Side-chain edits to a helical minibinder for a Nocardia HtaA domain

The site on this HtaA domain-containing protein from Nocardia is made largely of loops, where glycines and exposed backbone lie among histidines, glutamates and nonpolar side chains. A 66-residue helical binder has to cover the greasy parts while leaving the polar groups with partners. Structures and effects on binding all come from a predictive model's assessment of the interface, and none is measured.

Target sequence: MTGPESGPSEPGEPQSEAAISDFGLDWTIHTQFLTYIASMADGRWSATDGAAPAPKGGGGRFRYEFAGVLEFPEGRAICFRGDVGFSGHHGMLFVRIADPVIVLGDQSAIVTVAAPEASASAGRIPLAHFSLVQLANAPREIGRNCLRGVDLRLTAEGAELFGGVYPVGERFDPLHLVLPSDIRIDAA

Starting binder, the first working design: GLSLREKMRIMKKSLTVEERKELIPMWEKFEEELEENGNDNPTDELLEKEFKKLVAEIKEKRRRRQ

Structure prediction before any mutation:
Amino acid sequence: MTGPESGPSEPGEPQSEAAISDFGLDWTIHTQFLTYIASMADGRWSATDGAAPAPKGGGGRFRYEFAGVLEFPEGRAICFRGDVGFSGHHGMLFVRIADPVIVLGDQSAIVTVAAPEASASAGRIPLAHFSLVQLANAPREIGRNCLRGVDLRLTAEGAELFGGVYPVGERFDPLHLVLPSDIRIDAA
Amino acid sequence: GLSLREKMRIMKKSLTVEERKELIPMWEKFEEELEENGNDNPTDELLEKEFKKLVAEIKEKRRRRQ
Repeated sequence: MTGPESGPSEPGEPQSEAAISDFGLDWTIHTQFLTYIASMADGRWSATDGAAPAPKGGGGRFRYEFAGVLEFPEGRAICFRGDVGFSGHHGMLFVRIADPVIVLGDQSAIVTVAAPEASASAGRIPLAHFSLVQLANAPREIGRNCLRGVDLRLTAEGAELFGGVYPVGERFDPLHLVLPSDIRIDAA
Repeated sequence: GLSLREKMRIMKKSLTVEERKELIPMWEKFEEELEENGNDNPTDELLEKEFKKLVAEIKEKRRRRQ
């Protein structure tokens, strides 16, 4: 049992939660980092503001809420909402992985996250490059388009965000997209 | 002004990624000393002072390699 949240889903909702809350990004981010945080006496993590523990059997430890797709001439961005924060070492370690946006290019994808100060001119940090793979999935999940991000490699900006704990090129955990089926993504 | 986290972040920017990796076990040793001495609630001033000292030690090692 990790993180401070308990019972993120509401059992009393009468409507299909799958239609509203079942779409998102499932991502552990980095298993070794979670282990590292757990080893600290003051290590903490949280999932808030649209992030929560992922559903049982999901594609990772955290679920970020699906927030839409942006179309532009050069490509597409898949937007997610939520804040996963990590802290420890009496303040020396503080990492915020918030509001992921996946930018799709011709040959690869980049997961970007909100800048920690919000004062950065760009406001986004390109965290890791990766490749998308369409899942050969069972048709049991009607209304869903599921993809997996593989071979995540930390950027120089991501290494800065993690405070030097990991080098540029560090492999991060796969991420899993659970999208509405009317959103089509051409996996390279 | 600046919070302890912000001050630490700024000081870390003066180090290379490899130097920041060297900092981690040095800081962990300091934290062990805090625990051994029963200091469960160190002040931000103490934490900042030690952090600054360790960053300076790493920079001194860099200078000696040049």

Variant 1. The edit is arginine in place of Lys21, which rests against target Gly164 from the binder's second helix. Predicted affinity increases, and this becomes the working design. Arg21 keeps that contact and hydrogen-bonds to the backbone of Gly164 and Val165. Its broad guanidinium group probably suits the loop's exposed carbonyls better than lysine's amine does.

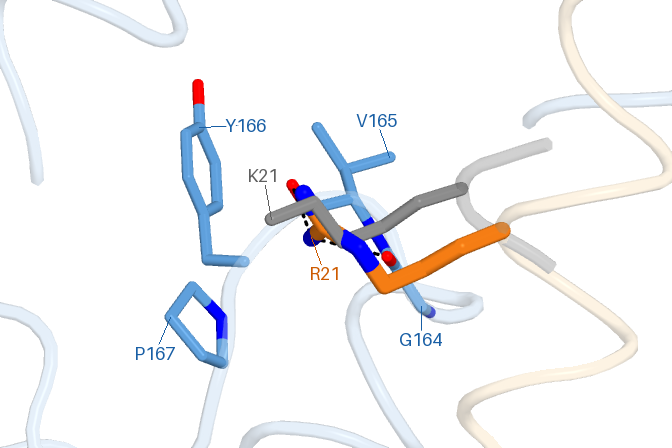
Arginine (orange) in place of Lys21 (gray), with target Gly164, Val165, Tyr166 and Pro167 in blue. These views use one predicted model apiece and draw its polar contacts as dashes; the description keeps to bonds found in a majority of the models.

Variant 2. Three edits come together: leucine in place of Met8, leucine in place of Ile10 and methionine in place of Arg20. Met8 touches target Gly91 and Met92, Ile10 has no lasting contact, and Arg20 lies against Gly163. The variant ranks better, and all three edits are carried forward. Leu8 meets Met92, Leu10 stays off the target, and Met20 covers Gly163. Nonpolar side chains may suit these spots, but no single edit can take the credit.

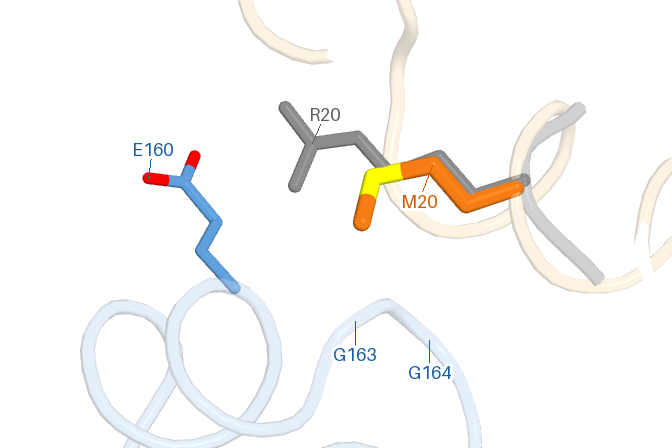
Methionine in place of Arg20, with target Glu160, Gly163 and Gly164.

Variant 3. This has tyrosine in place of Glu28, phenylalanine in place of Leu47 and histidine in place of Phe51. The old residues touch target His89, His90 and Met92, respectively. It is predicted to bind far worse and is dropped. The model finds no reliable placement for the binder, so crowding by the new rings is only a guess, and the edits cannot be separated.

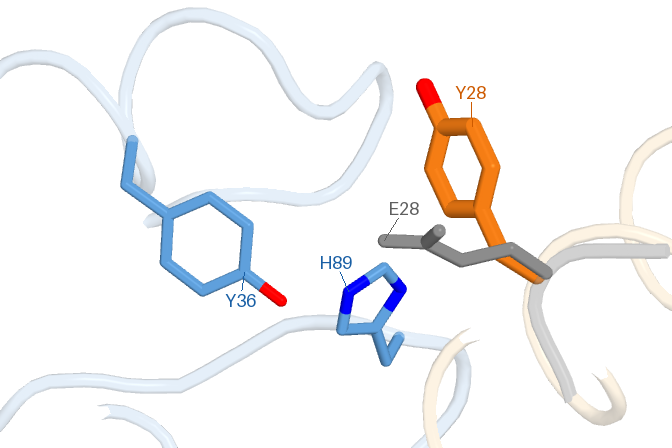
Tyrosine in place of Glu28, laid onto the earlier design's pose, with target Tyr36 and His89.

Variant 4. Lysine goes in place of Pro42, a binder loop residue that leans on target His90. The result is inferior by the score, so proline stays. Lys42 only grazes His90, although binder Glu28 gains a hydrogen bond to His89. Proline's rigid ring probably shapes the loop and offers the histidine a better surface.

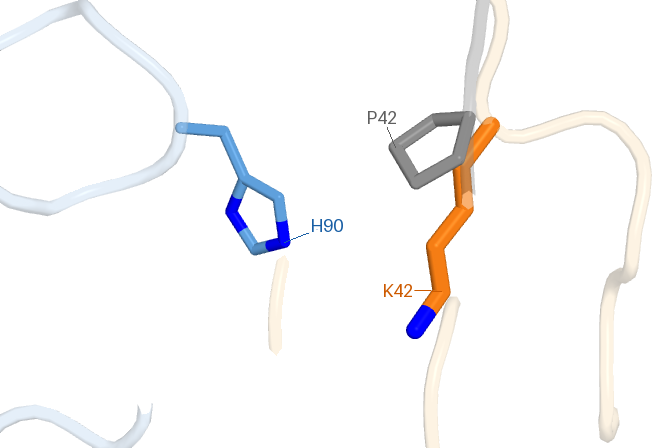
Lysine in place of Pro42, with target His90.

Variant 5. The edit is tyrosine in place of Lys13, which forms a salt bridge from the first helix to target Glu117. Predicted affinity decreases sharply, and the working design stands. The modelled pose is too uncertain to show new contacts. Losing the charge pair is a plausible cause, though the ring's bulk could also matter.

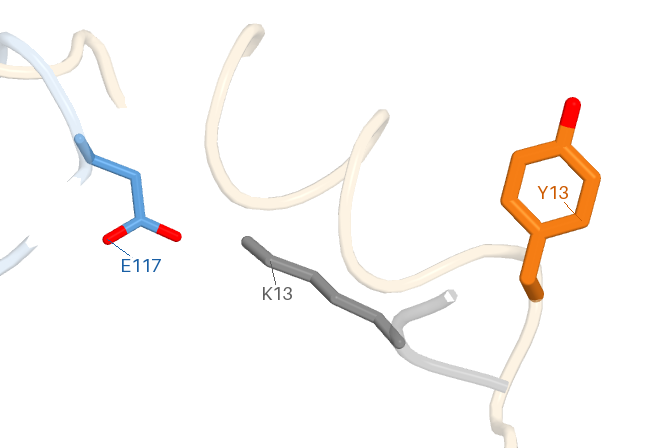
Tyrosine in place of Lys13, laid onto the earlier design's pose, with target Glu117.

Variant 6. Asparagine goes in place of Leu8, which sits against target Met92. This is expected to be a much weaker binder and is set aside. Asn8 still reaches Met92, but a polar amide probably gains little from being buried beside methionine. Binder Glu31 also comes close to target Asp42, a potentially repulsive pairing.

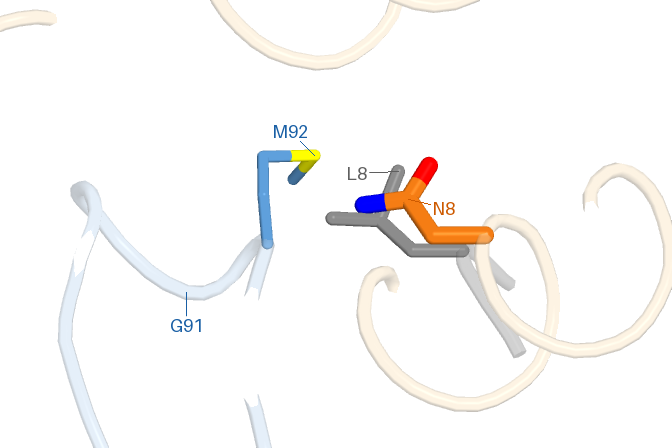
Asparagine in place of Leu8, with target Gly91 and Met92.

Variant 7. The edits are tyrosine in place of Leu4, threonine in place of Lys13 and valine in place of Ile24. Leu4 brushes target His90, Lys13 pairs with Glu117, and Ile24 contacts Val165. The combination ranks far worse, and none of it is kept. Tyr4 hydrogen-bonds to the His90 backbone, but Thr13 has no lasting partner and Val24 only skims Tyr36, Met92 and Gly163. Binder Arg21 also loses its bond to the Gly164 backbone. These losses may outweigh the gain, though the blame cannot be divided.

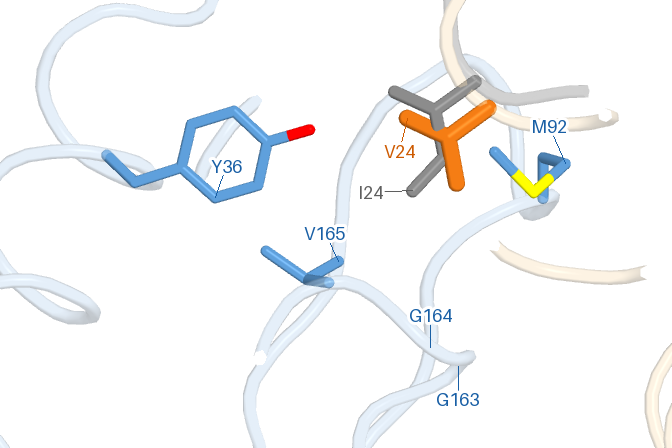
Valine in place of Ile24, with target Tyr36, Met92, Gly163, Gly164 and Val165.

Variant 8. Alanine goes in place of Phe51, whose ring meets target Met92 from the third helix. The variant is predicted to bind better and becomes the working design. Ala51 hardly reaches Met92, and binder Arg21 no longer nestles against Gly164, though it still hydrogen-bonds there. The contacts do not explain the gain. Removing the ring may let neighbouring side chains settle around Met92.

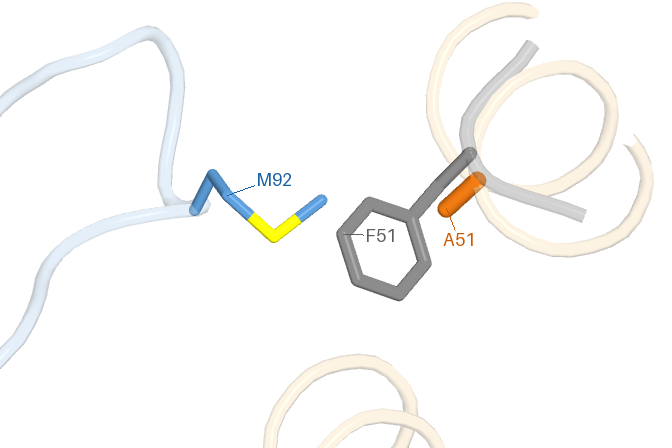
Alanine in place of Phe51, with target Met92.

Variant 9. This has isoleucine in place of Leu8, which now touches both Gly91 and Met92 of the target. Predicted affinity is essentially unchanged, and leucine is retained. Ile8 keeps the Met92 contact but not the one with Gly91. Nonpolar character seems to matter more here than where the side chain branches.

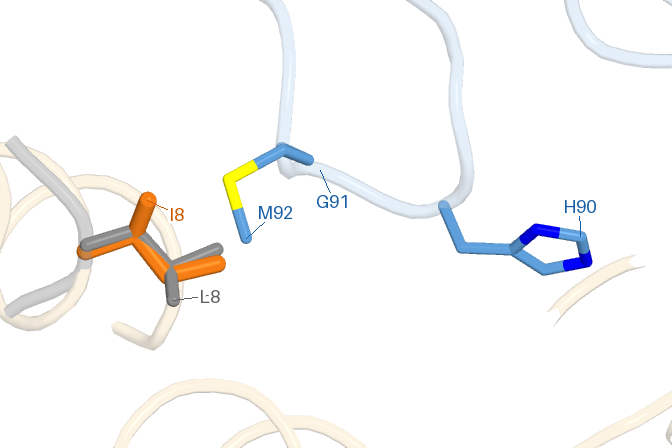
Isoleucine in place of Leu8, with target His90, Gly91 and Met92.

Variant 10. The edit is isoleucine in place of Lys12, which lies along target Met92 and hydrogen-bonds to its backbone. It ranks worse and is not adopted. Ile12 still touches Met92, and binder Arg21 regains its close fit against Gly164. Isoleucine's side chain cannot donate a hydrogen bond, however, which is the likely cost.

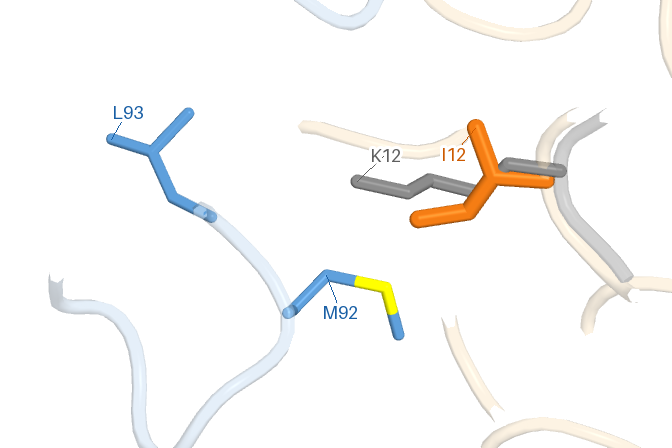
Isoleucine in place of Lys12, with target Met92 and Leu93.

Variant 11. Methionine goes in place of the same Lys12, with its side-chain contact and hydrogen bond to target Met92. A weaker binder is expected, so lysine remains. Met12 reaches both Met92 and Gly163, while binder Arg9 loses touch with Pro116. Neither nonpolar replacement makes the backbone bond, which suggests that lysine's amine matters more than added contact.

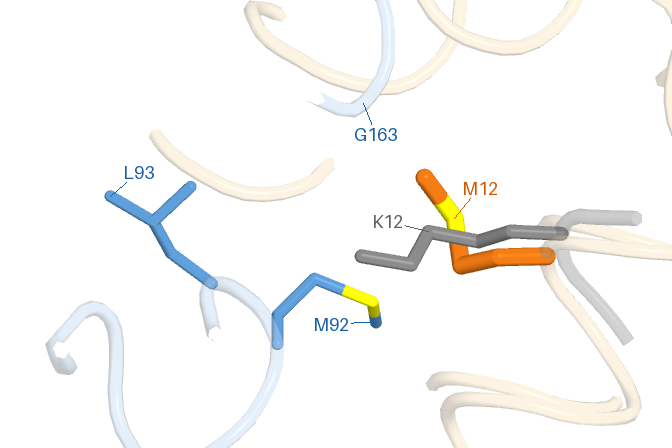
Methionine in place of Lys12, with target Met92, Leu93 and Gly163.

Variant 12. This has tyrosine in place of Ile24, the second-helix residue against target Val165. It is inferior by the score and is discarded. Tyr24 touches Leu93 as well as Val165 and hydrogen-bonds to the Gly163 backbone, but binder Met20 loses contact with Glu160. The new contacts alone do not explain the drop; the larger ring may disturb the helix's fit.

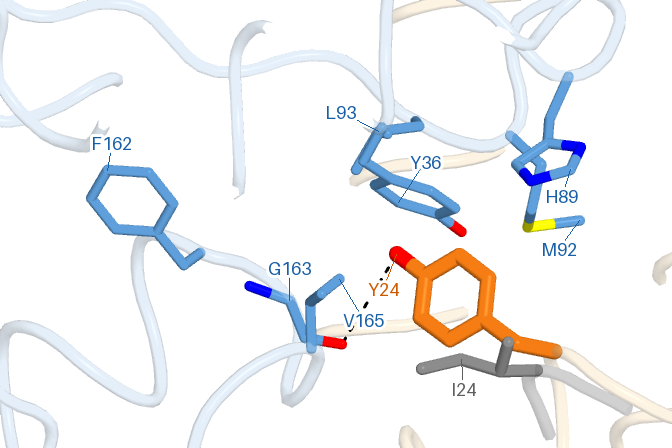
Tyrosine in place of Ile24, with surrounding target residues including Leu93, Gly163 and Val165.

Variant 13. Glutamine goes in place of Leu8, next to target Gly91 and Met92. Predicted affinity decreases greatly, and the edit is left behind. Gln8 touches Met92 and even hydrogen-bonds to its backbone. With both amides faring badly and isoleucine tolerated, that bond probably cannot repay the cost of burying a polar group here.

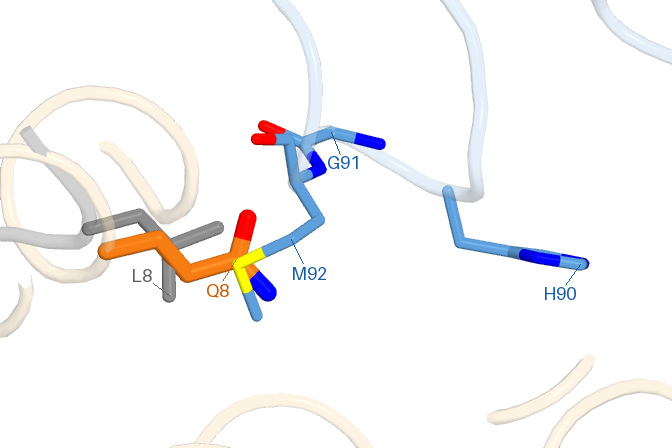
Glutamine in place of Leu8, with target His90, Gly91 and Met92.

Variant 14. The edits are isoleucine in place of Leu8, aspartate in place of Arg9 and aspartate in place of Glu31. Leu8 touches target Gly91 and Met92, Arg9 meets Pro116, and Glu31 lies against His89 and His90, hydrogen-bonding to both. The variant is predicted to bind far worse and is rejected. Ile8 holds Met92, Asp9 has no lasting contact, and the shorter Asp31 reaches only His89. Binder Glu28 gains a hydrogen bond to Tyr36, while Lys12 no longer lies along Met92. Since Ile8 alone makes little difference, one or both aspartates are the likelier cause.

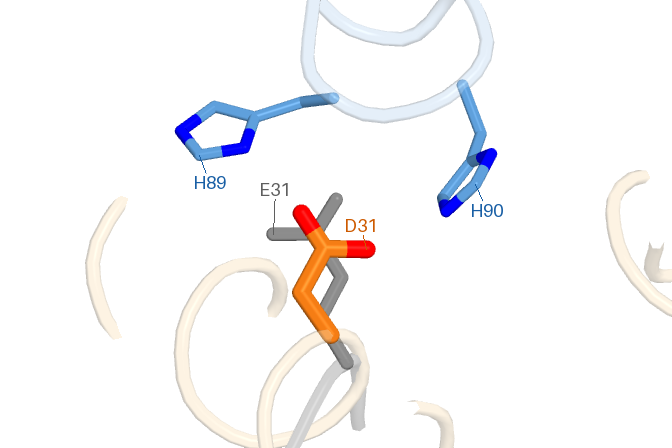
Aspartate in place of Glu31, with target His89 and His90.

Variant 15. The edit is methionine in place of Glu31, the hydrogen-bond partner of target His89 and His90. It ranks far worse, leaving the working design as it is. Met31 touches only His90, without a hydrogen bond, and the binder shifts. Lys13 now pairs with target Glu160 and Met20 meets Met92, while Leu8 leaves Gly91 and Val17 leaves Ala159 and Glu160. The carboxylate's hold on the histidines probably helps fix the binder's position.

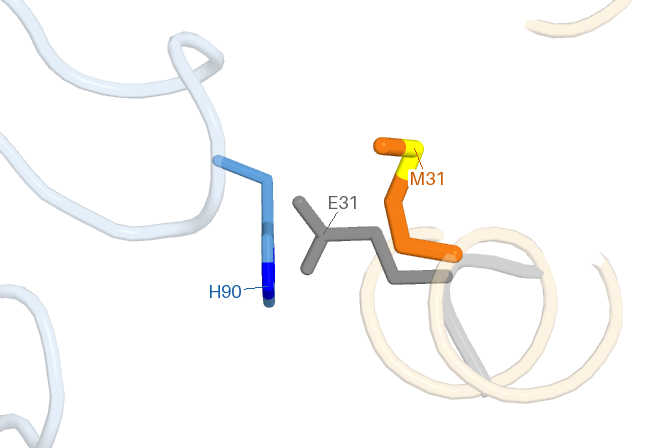
Methionine in place of Glu31, with target His90 and the old binder laid onto the new pose.

The best design overall is variant 8, which carries Leu8, Leu10, Met20, Arg21 and Ala51. It ranks far better than the start, and its interface is predicted with confidence.

Final binder: GLSLREKLRLMKKSLTVEEMRELIPMWEKFEEELEENGNDNPTDELLEKEAKKLVAEIKEKRRRRQ

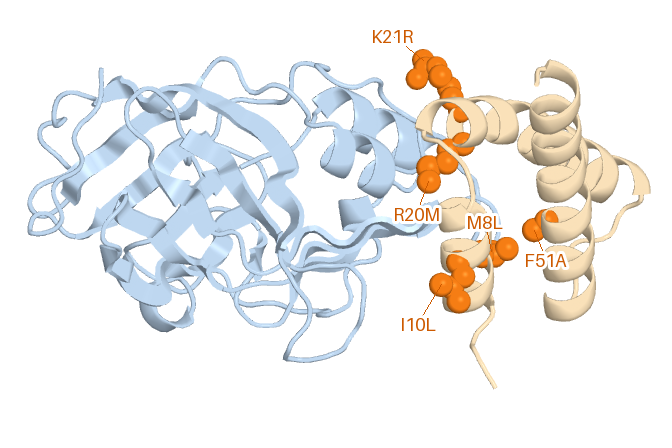
The whole final complex, with the target pale blue, the binder pale orange and the side chains that differ from the start as orange spheres.

Against this target, the predictions favor nonpolar cover around Met92, with polar groups that reach the histidines and exposed backbone. Binder position 8 prefers leucine or isoleucine, while position 12 prefers lysine, which bonds to the Met92 backbone. Leu23 and Trp27 also surround Met92, though neither is varied. At target His89 and His90, the predictions favor the long carboxylate of Glu31, with Pro42 alongside. They also favor Lys13 opposite Glu117, Arg21 at the backbone of Gly164 and Val165, and a medium-sized nonpolar Ile24 against Val165.

The choices to avoid are amides at position 8, nonpolar replacements at 12 or 31, tyrosine at 13 or 24, and lysine at 42. Extra contact does not guarantee higher predicted affinity: alanine outranks phenylalanine at position 51 despite touching the target less.